# Nanobody variants against a bacterial CBS domain-containing protein

Target, a bacterial CBS domain-containing protein: MMLSTTVTVRQILEQKGTAAHAVAPTVSVLDALTLMAKQDIGSVLVIENERLVGIFTERDYARKLALKGLTSRDATVGDLMTPNVCTVTPTHTIEAVMNIMTENRFRHLPVVEHGRIAGIVTIGDVVKAVIDLQEKTINHLSNYIAGDLTT

Starting nanobody, numbered sequentially along the chain: EVQLVESGGGLVQPGGSLRLSCAASGFTFSSFGMGWFRQAPGQEREFVAWISGNGGSTDYSDSAKGRFTISRDNAKNTVYLQMNSLKPEDTGVYFCAAIGNRPVGGTFEQEEYWGQGTQVTVSS

Co-folded model of the target and the binder:
Amino acid sequence: MMLSTTVTVRQILEQKGTAAHAVAPTVSVLDALTLMAKQDIGSVLVIENERLVGIFTERDYARKLALKGLTSRDATVGDLMTPNVCTVTPTHTIEAVMNIMTENRFRHLPVVEHGRIAGIVTIGDVVKAVIDLQEKTINHLSNYIAGDLTT
Amino acid sequence: EVQLVESGGGLVQPGGSLRLSCAASGFTFSSFGMGWFRQAPGQEREFVAWISGNGGSTDYSDSAKGRFTISRDNAKNTVYLQMNSLKPEDTGVYFCAAIGNRPVGGTFEQEEYWGQGTQVTVSS
């Protein structure tokens, strides 16, 4: 069976699940970090006035909190988030996503289609998808070799 | 109560033009992105065009690019689809949609409102 050489963001979200976590920009950094810890995730979407306005990541916290002289209890997600973040669609390929991530040093990209927020794709998700595809290819080749040797 | 009412559909020859309108009420129109979708008989509803709440961003399907233009008038609570160079494959029911996203309890809810649709038929 010949698999497509192109994996899409839609396929990644189907494997990962559809849950996406989001907060308003007025939510405290502490509450956002608490949510991220509880859900075992590294980022949340930031939504204001029913629109995606940014993404808040553990990297944002790690790099920005002390520089702004704020505590996680007093800082809001809006203070530390990455605003105006680049988005991708479910039809983007993993190659396109990897290029965007490497060119801009992004580890998380929101997925949006026609005003609908579909989720978040991460560099870890892309790497996992590549590894899973390669493992399937190795397994098919290994089975072919084993079958050939037994004939 | 939220209402989206499409108009402007009809029968047109190939190469012709139509302008669809969708009048909105019952919500804060400028806070929602607006879209046009179409459905041919026996097919799933497919995306045609989308415009952001402030009108600053648009998106089009591959089949619509270069032929269709979405616009909005927030003073009139109306979104438009100008369709030029119509082809028989553009035939279908065209639906207006309002799409919003609201954070709730660490996740979000999408609010979608749909019109009843207007028929567009492209035939000689």
């Amino acid at each position: 069976m010949m698999l497509s050489t192109t994996v899409t963001v839609r396929q990644i979200l189907e494997q990962k699940g559809t849950a996406a976590h989001a907060v308003a920009p007025t939510v405290s950094v502490l509450d956002a970090l608490t949510l991220m810890a509880k859900q075992d995730i590294g980022s949340v979407l930031v939504i204001e006035n029913e629109r995606l306005v940014g993404i808040f990541t553990e990297r944002d916290y790690a790099r920005k909190l002390a520089l702004k002289g704020l505590t996680s209890r007093d800082a809001t997600v809006g203070d530390l988030m990455t605003p105006n973040v680049c988005t991708v669609t479910p039809t983007h390929t993993i190659e396109a996503v990897m290029n965007i991530m490497t060119e801009n040093r992004f580890r998380h990209l929101p997925v949006v289609e026609h005003g609908r927020i579909a989720g978040i794709v991460t560099i870890g998700d892309v790497v996992k998808a590549v590894i899973d595809l390669q493992e399937k290819t190795i397994n098919h080749l290994s089975n072919y070799i084993a079958g050939d040797l037994t004939t | 109560e939220v209402q989206l009412v499409e108009s402007g559909g009809g029968l047109v020859q190939p190469g012709g033009s139509l302008r669809l309108s969708c009048a909105a009420s019952g919500f804060t129109f400028s806070s929602f992105g607006m879209g046009w979708f179409r459905q041919a008989p026996g097919q799933e509803r497919e995306f045609v065009a989308w415009i952001s709440g402030n009108g600053g961003s648009t998106d089009y399907s591959d089949s619509a690019k270069g032929r269709f233009t979405i616009s909005r008038d927030n003073a009139k609570n109306t979104v438009y689809l100008q369709m030029n160079s119509l082809k028989p494959e553009d035939t279908g029911v065209y639906f207006c949609a309002a799409i919003g996203n609201r954070p709730v309890g660490g996740t979000f809810e999408q609010e979608e409102y749909w019109g009843q649709g207007t028929q567009v038929t492209v035939s000689s």

All structures and binding effects here are model predictions, so experiments could show something different.

## Round 1: N101D, F108Y

When N to D at position 101 and F to Y at position 108 are introduced, the predicted complex is weaker. In the parent sequence, CDR3's N101 hydrogen-bonds to the backbone of target E50 and G115, while F108 rests against target A20, A22, I47 and I117. The variant has no reliable pose, but a negative charge near E50 or a hydroxyl on that nonpolar patch could be costly.

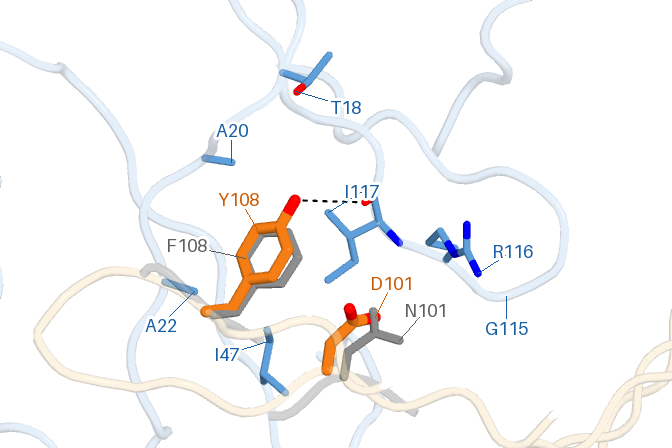
N101D and F108Y near target A22, I47, G115 and I117, with old side chains gray, new ones orange and target residues blue. Throughout, dashed lines are the polar contacts of just the one model drawn; the text goes by what most predictions agree on, which may be fewer bonds.

## Round 2: P103V

With P to V at position 103, predicted affinity seems lower than the parent's. P103 in CDR3 sits against target V23, A24 and I47. Valine is also nonpolar, yet the variant cannot be placed confidently, so proline's shape or rigidity may matter.

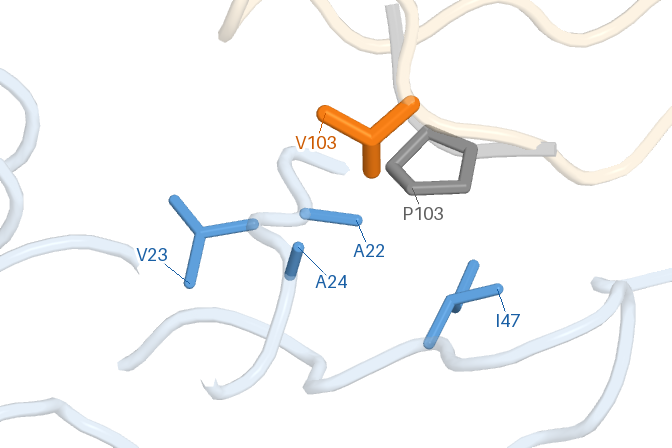
P103V beside target A22, V23, A24 and I47.

## Round 3: Q110E, E111P

Following Q to E at position 110 and E to P at position 111, computed affinity decreases. In the parent's CDR3, Q110 contacts target R116 and hydrogen-bonds to the I117 backbone, while E111 sits near the like-charged target E50. No dependable pose emerges. Losing glutamine's hydrogen-bond donor or constraining the loop with proline may outweigh any relief from repulsion.

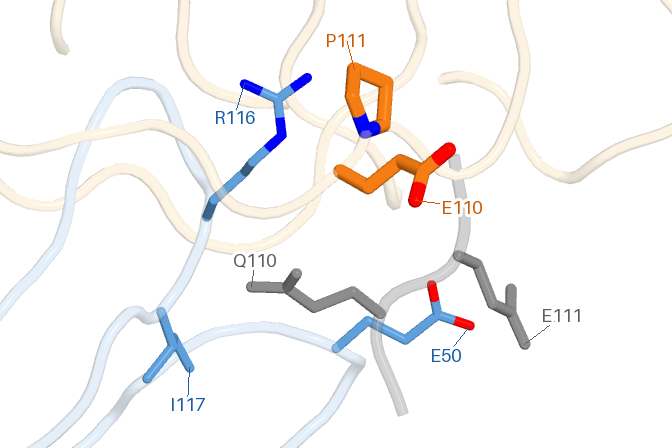
Q110E and E111P overlaid on the parent pose, with target E50, R116 and I117.

## Round 4: F32K, D59Y, N101K, Q110W

When F to K at position 32, D to Y at 59, N to K at 101 and Q to W at 110 are introduced, the modelled complex is weaker. Parent F32 leans on target E50, D59 grazes target H114, and binder N101 and Q110 hydrogen-bond to the target backbone. Losing both amides is a plausible cause, though the new contacts are uncertain.

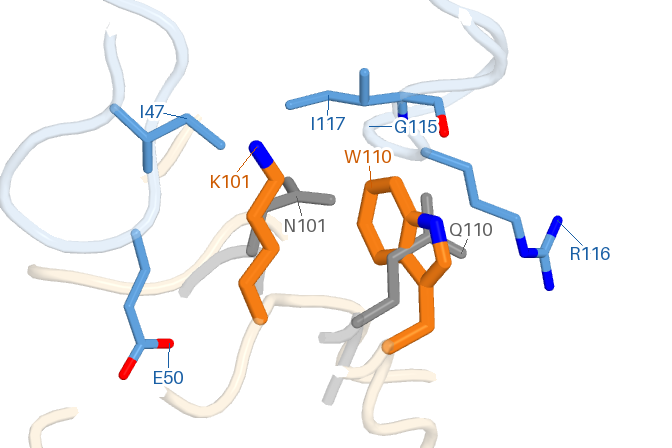
N101K and Q110W overlaid on the parent pose, near target E50, G115, R116 and I117.

## Round 5: P103N, T107V

The variant with P to N at position 103 and T to V at position 107 has lower predicted affinity. It gives up the proline's nonpolar packing and the threonine hydroxyl that bonds to the backbone of target A20. Either could matter, and the variant's placement is unresolved.

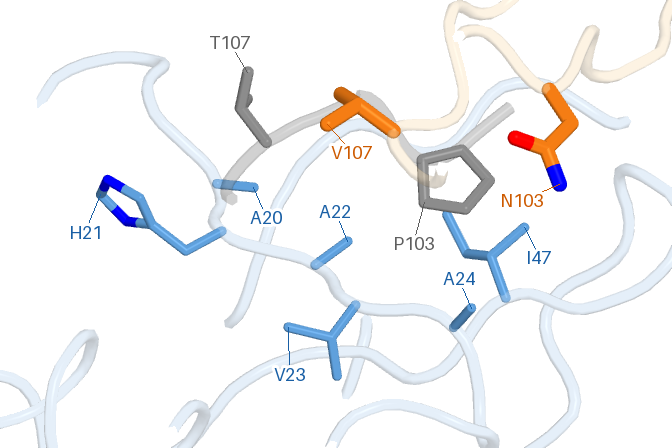
P103N and T107V overlaid on the parent pose, with target A20 through A24 and I47.

## Round 6: S31N, I99Y, N101F, F108I

Following S to N at position 31, I to Y at 99, N to F at 101 and F to I at 108, predicted affinity increases. This becomes the parent sequence.

The pose shifts. Binder I108 makes a backbone hydrogen bond with target A22 and packs against A22, V23, A24 and I47. Binder F101 trades asparagine's hydrogen bonds for packing against target I47, E50 and I117. Y99 keeps target R116 but loses G115, and N31 only brushes target E50.

Elsewhere, binder P103 loses its packing, while T107 picks up target L35 and Q110 packs against target I117. The new nonpolar contacts may explain the gain, but no single mutation can be credited.

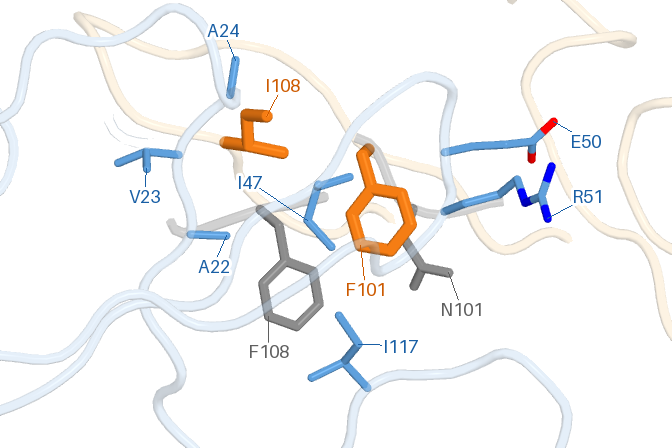
F108I and N101F against target A22, V23, A24, I47, E50 and I117.

## Round 7: F32Y, G33D, V104G, I108F

When F to Y at position 32, G to D at 33, V to G at 104 and I to F at 108 are introduced, the predicted complex is far weaker. Of these binder residues, only I108 has substantial target contacts. Phenylalanine fits there in the starting design but may suit the shifted pose poorly. Without a trustworthy structure, the other mutations remain suspects too.

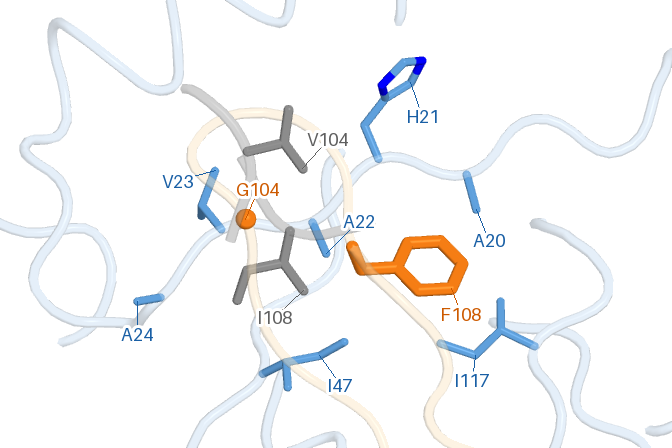
I108F and V104G with target A20 through A24, I47 and I117.

## Round 8: S30R

With S to R at position 30, computed affinity seems about the same. Neither side chain at this CDR1 position steadily touches the target, and the parent keeps serine.

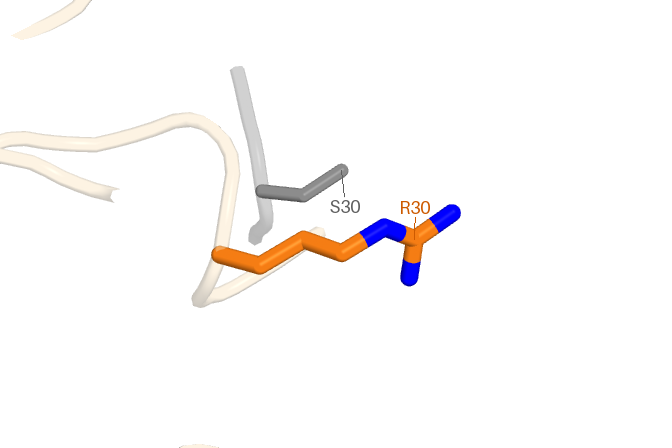
S30R, with no target residue close enough to draw.

## Round 9: N31F, G53L, D59S, T107S

Following N to F at position 31, G to L at 53, D to S at 59 and T to S at 107, predicted affinity decreases sharply. Parent T107 contacts target L35, while the others touch little or nothing. Losing threonine's methyl or crowding CDR2 at the glycine could hurt, but with no settled pose the cause stays open.

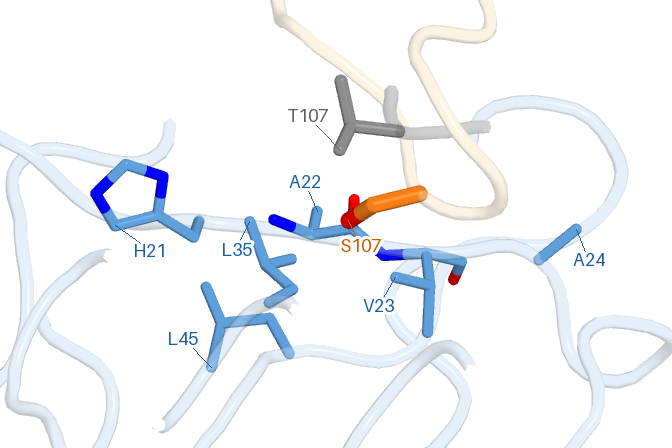
T107S overlaid on the parent pose, near target H21 through A24, L35 and L45.

## Round 10: W50Y, Y99W

When W to Y at position 50 and Y to W at position 99 are introduced, the modelled complex is about as tight. Binder residue 50 in CDR2 still covers target H114 and G115, and residue 99 still meets target R116. The rings apparently do similar jobs, and neither mutation is kept.

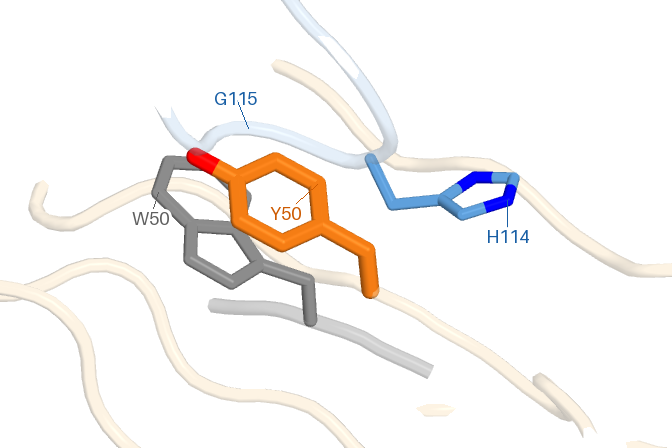
W50Y against target H114 and G115.

## Round 11: F32Y, G33A, D59S, Y99N

The variant with F to Y at position 32, G to A at 33, D to S at 59 and Y to N at 99 has much lower predicted affinity. Among these, only binder Y99 has a substantial contact, with target R116. A small polar asparagine may fail to replace it, although the mutation is not isolated and the pose is uncertain.

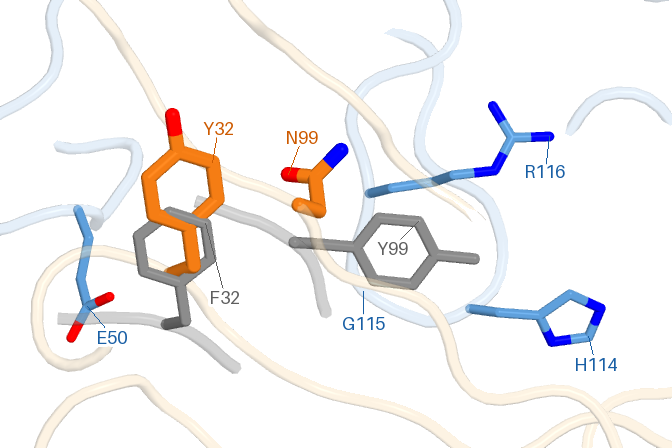
Y99N and F32Y near target E50, H114, G115 and R116.

## Round 12: I108Y

Following I to Y at position 108, computed affinity drops steeply. Parent I108 nestles against target A22, V23, A24 and I47, whereas the variant finds no convincing pose. As a lone mutation, this suggests that tyrosine is too bulky or too polar for the patch.

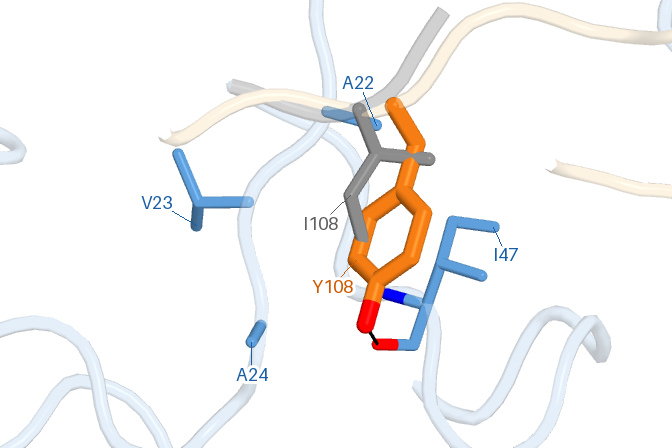
I108Y at target A22, V23, A24 and I47.

## Round 13: N31R, N54K, Y99W, I108W

When N to R at position 31, N to K at 54, Y to W at 99 and I to W at 108 are introduced, the predicted complex is much weaker. Binder N31 and N54 make little or no contact, and W99 is tolerated in round 10. That points tentatively to tryptophan crowding the patch under position 108, though no reliable pose confirms it.

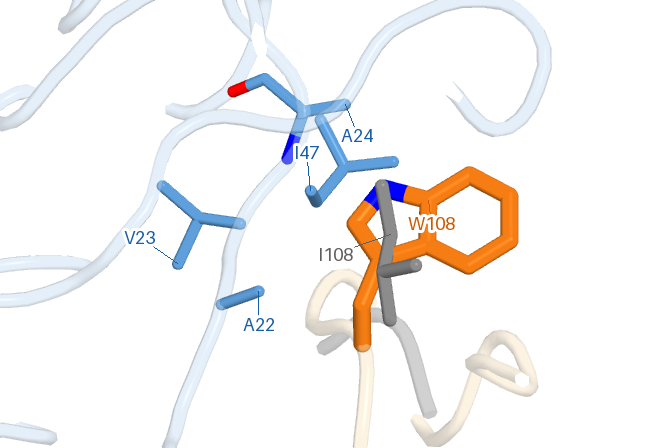
I108W at target A22, V23, A24 and I47.

## Round 14: G33K

With G to K at position 33, predicted affinity appears unchanged. Glycine makes no steady contact, and lysine only skims target H114 and G115. Binder Y99 gains a hydrogen bond to the target I117 backbone and E112 a salt bridge to target R116, while W50 loses target G115. These changes may offset one another, and the parent stays.

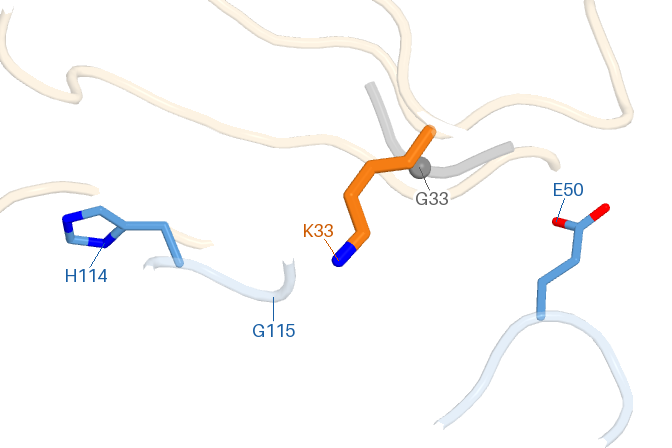
G33K near target E50, H114 and G115.

## Round 15: I108L, E112Y

Following I to L at position 108 and E to Y at position 112, modelled affinity falls sharply. Leucine branches differently and may fit the target's nonpolar patch less well. Binder E112 only grazes target R116, but its charge could still help. The variant cannot be placed reliably, and the two effects cannot be separated.

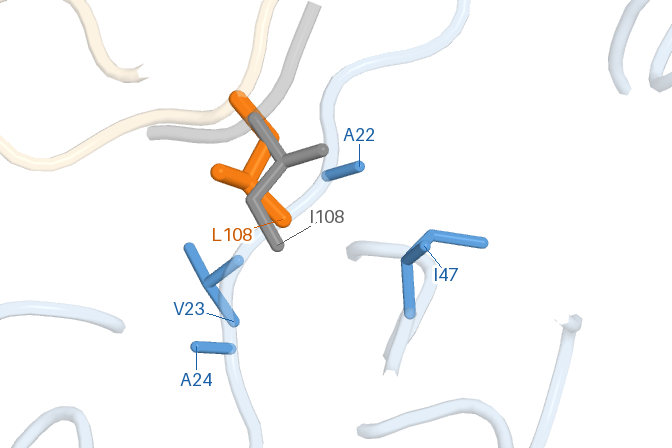
I108L at target A22, V23, A24 and I47.

## Round 16: Y99I, F101N

When Y to I at position 99 and F to N at position 101 are introduced, the predicted complex is tighter. Both restore starting residues, and the new parent sequence retains N31 and I108.

The pose shifts again. Binder I99 contacts target G115 as well as R116. N101 replaces phenylalanine's broader packing with hydrogen bonds to target E50, G115 and I117, which plausibly suit this exposed backbone. Binder N31, F32 and P103 gain packing against target N49, E50 and A22, respectively. In exchange, T107 leaves target L35, and I108 loses target V23 and its hydrogen bond with A22.

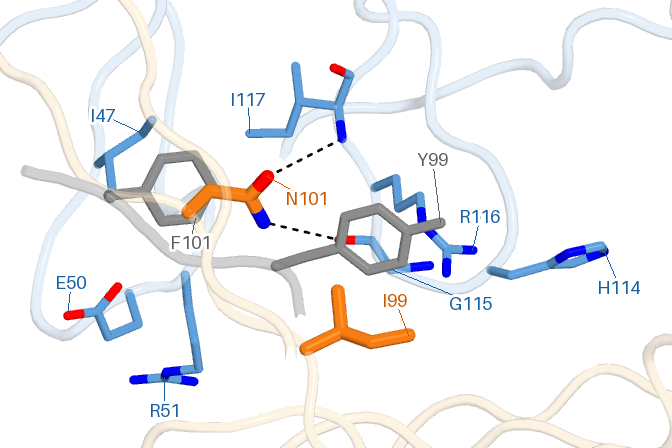
F101N and Y99I among target I47, E50, G115, R116 and I117.

## Round 17: E111R

With E to R at position 111, predicted affinity is higher than the parent's, and the mutation is carried forward. A like-charge pairing with target E50 becomes a salt bridge. Binder R102 also gains a salt bridge to E50, and N101 adds a hydrogen bond to its backbone. Charge complementarity is the likely explanation.

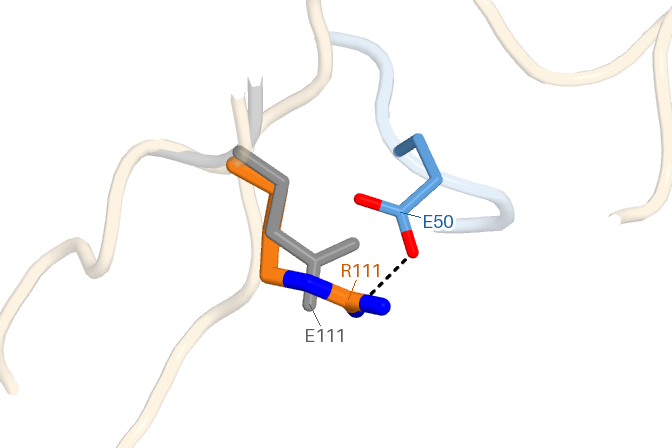
E111R beside target E50.

## Round 18: N101Y

Following N to Y at position 101, computed affinity is roughly maintained, so the parent keeps asparagine. Tyrosine preserves the main-chain bonds to target E50 and a bond to G115. It loses the side-chain bonds to target E50 and I117 but adds packing against I47, R51 and R116.

Binder F37 and R111 gain packing against target R116 and E50, respectively, while I99 loses target G115 and Q110 its bond to target I117. Extra packing seemingly balances the losses.

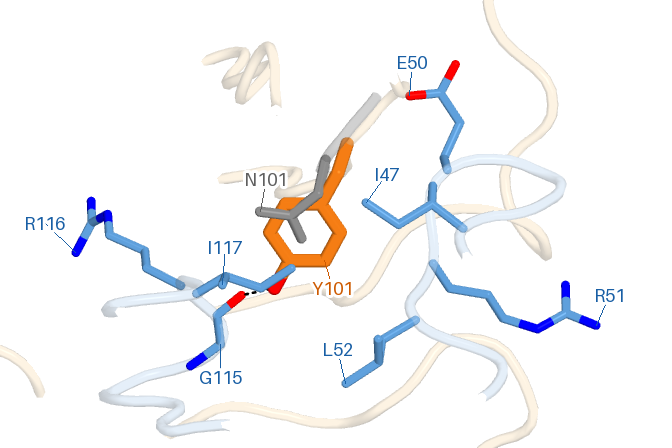
N101Y among target I47, E50, R51, G115, R116 and I117.

## The final design and what the predictions favor

The best design comes from round 17: EVQLVESGGGLVQPGGSLRLSCAASGFTFSNFGMGWFRQAPGQEREFVAWISGNGGSTDYSDSAKGRFTISRDNAKNTVYLQMNSLKPEDTGVYFCAAIGNRPVGGTIEQREYWGQGTQVTVSS

It carries S to N at position 31, F to I at 108 and E to R at 111. Its predicted binding is far better than the starting design's, with moderate confidence in the interface.

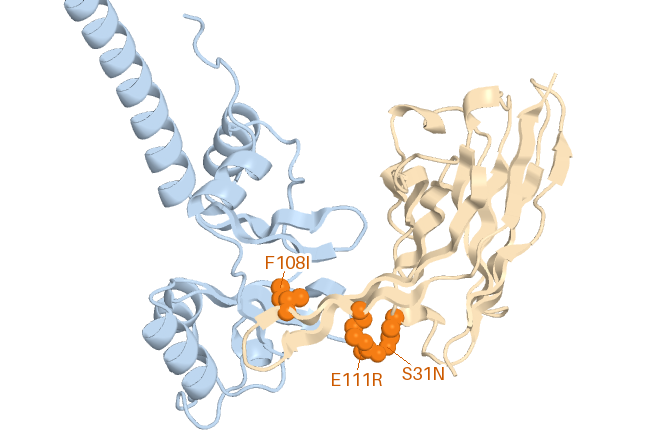
The final complex, with the target pale blue, the binder pale orange and side chains differing from the start as orange spheres.

The predictions favor an interface carried mainly by CDR3. The target's nonpolar patch around A22 and I47 suits compact hydrophobic residues, here binder P103 and I108. The target backbone at E50, G115 and I117 suits hydrogen-bonding partners such as binder N101 and Q110, with tyrosine a comparable option at 101. Opposite charges are favored too: binder R111 and R102 face target E50, and binder E112 faces target R116. Nonpolar or aromatic side chains at binder positions 47, 50 and 99 cover target H114 through R116, while binder N31 and F32 cover target N49 and E50.

The predictions disfavor valine at binder position 103, tyrosine at 108 and glutamate at 111. Charged residues at 101, asparagine at 99 or 103, and other replacements for I108 also look risky, although those appear only alongside other mutations.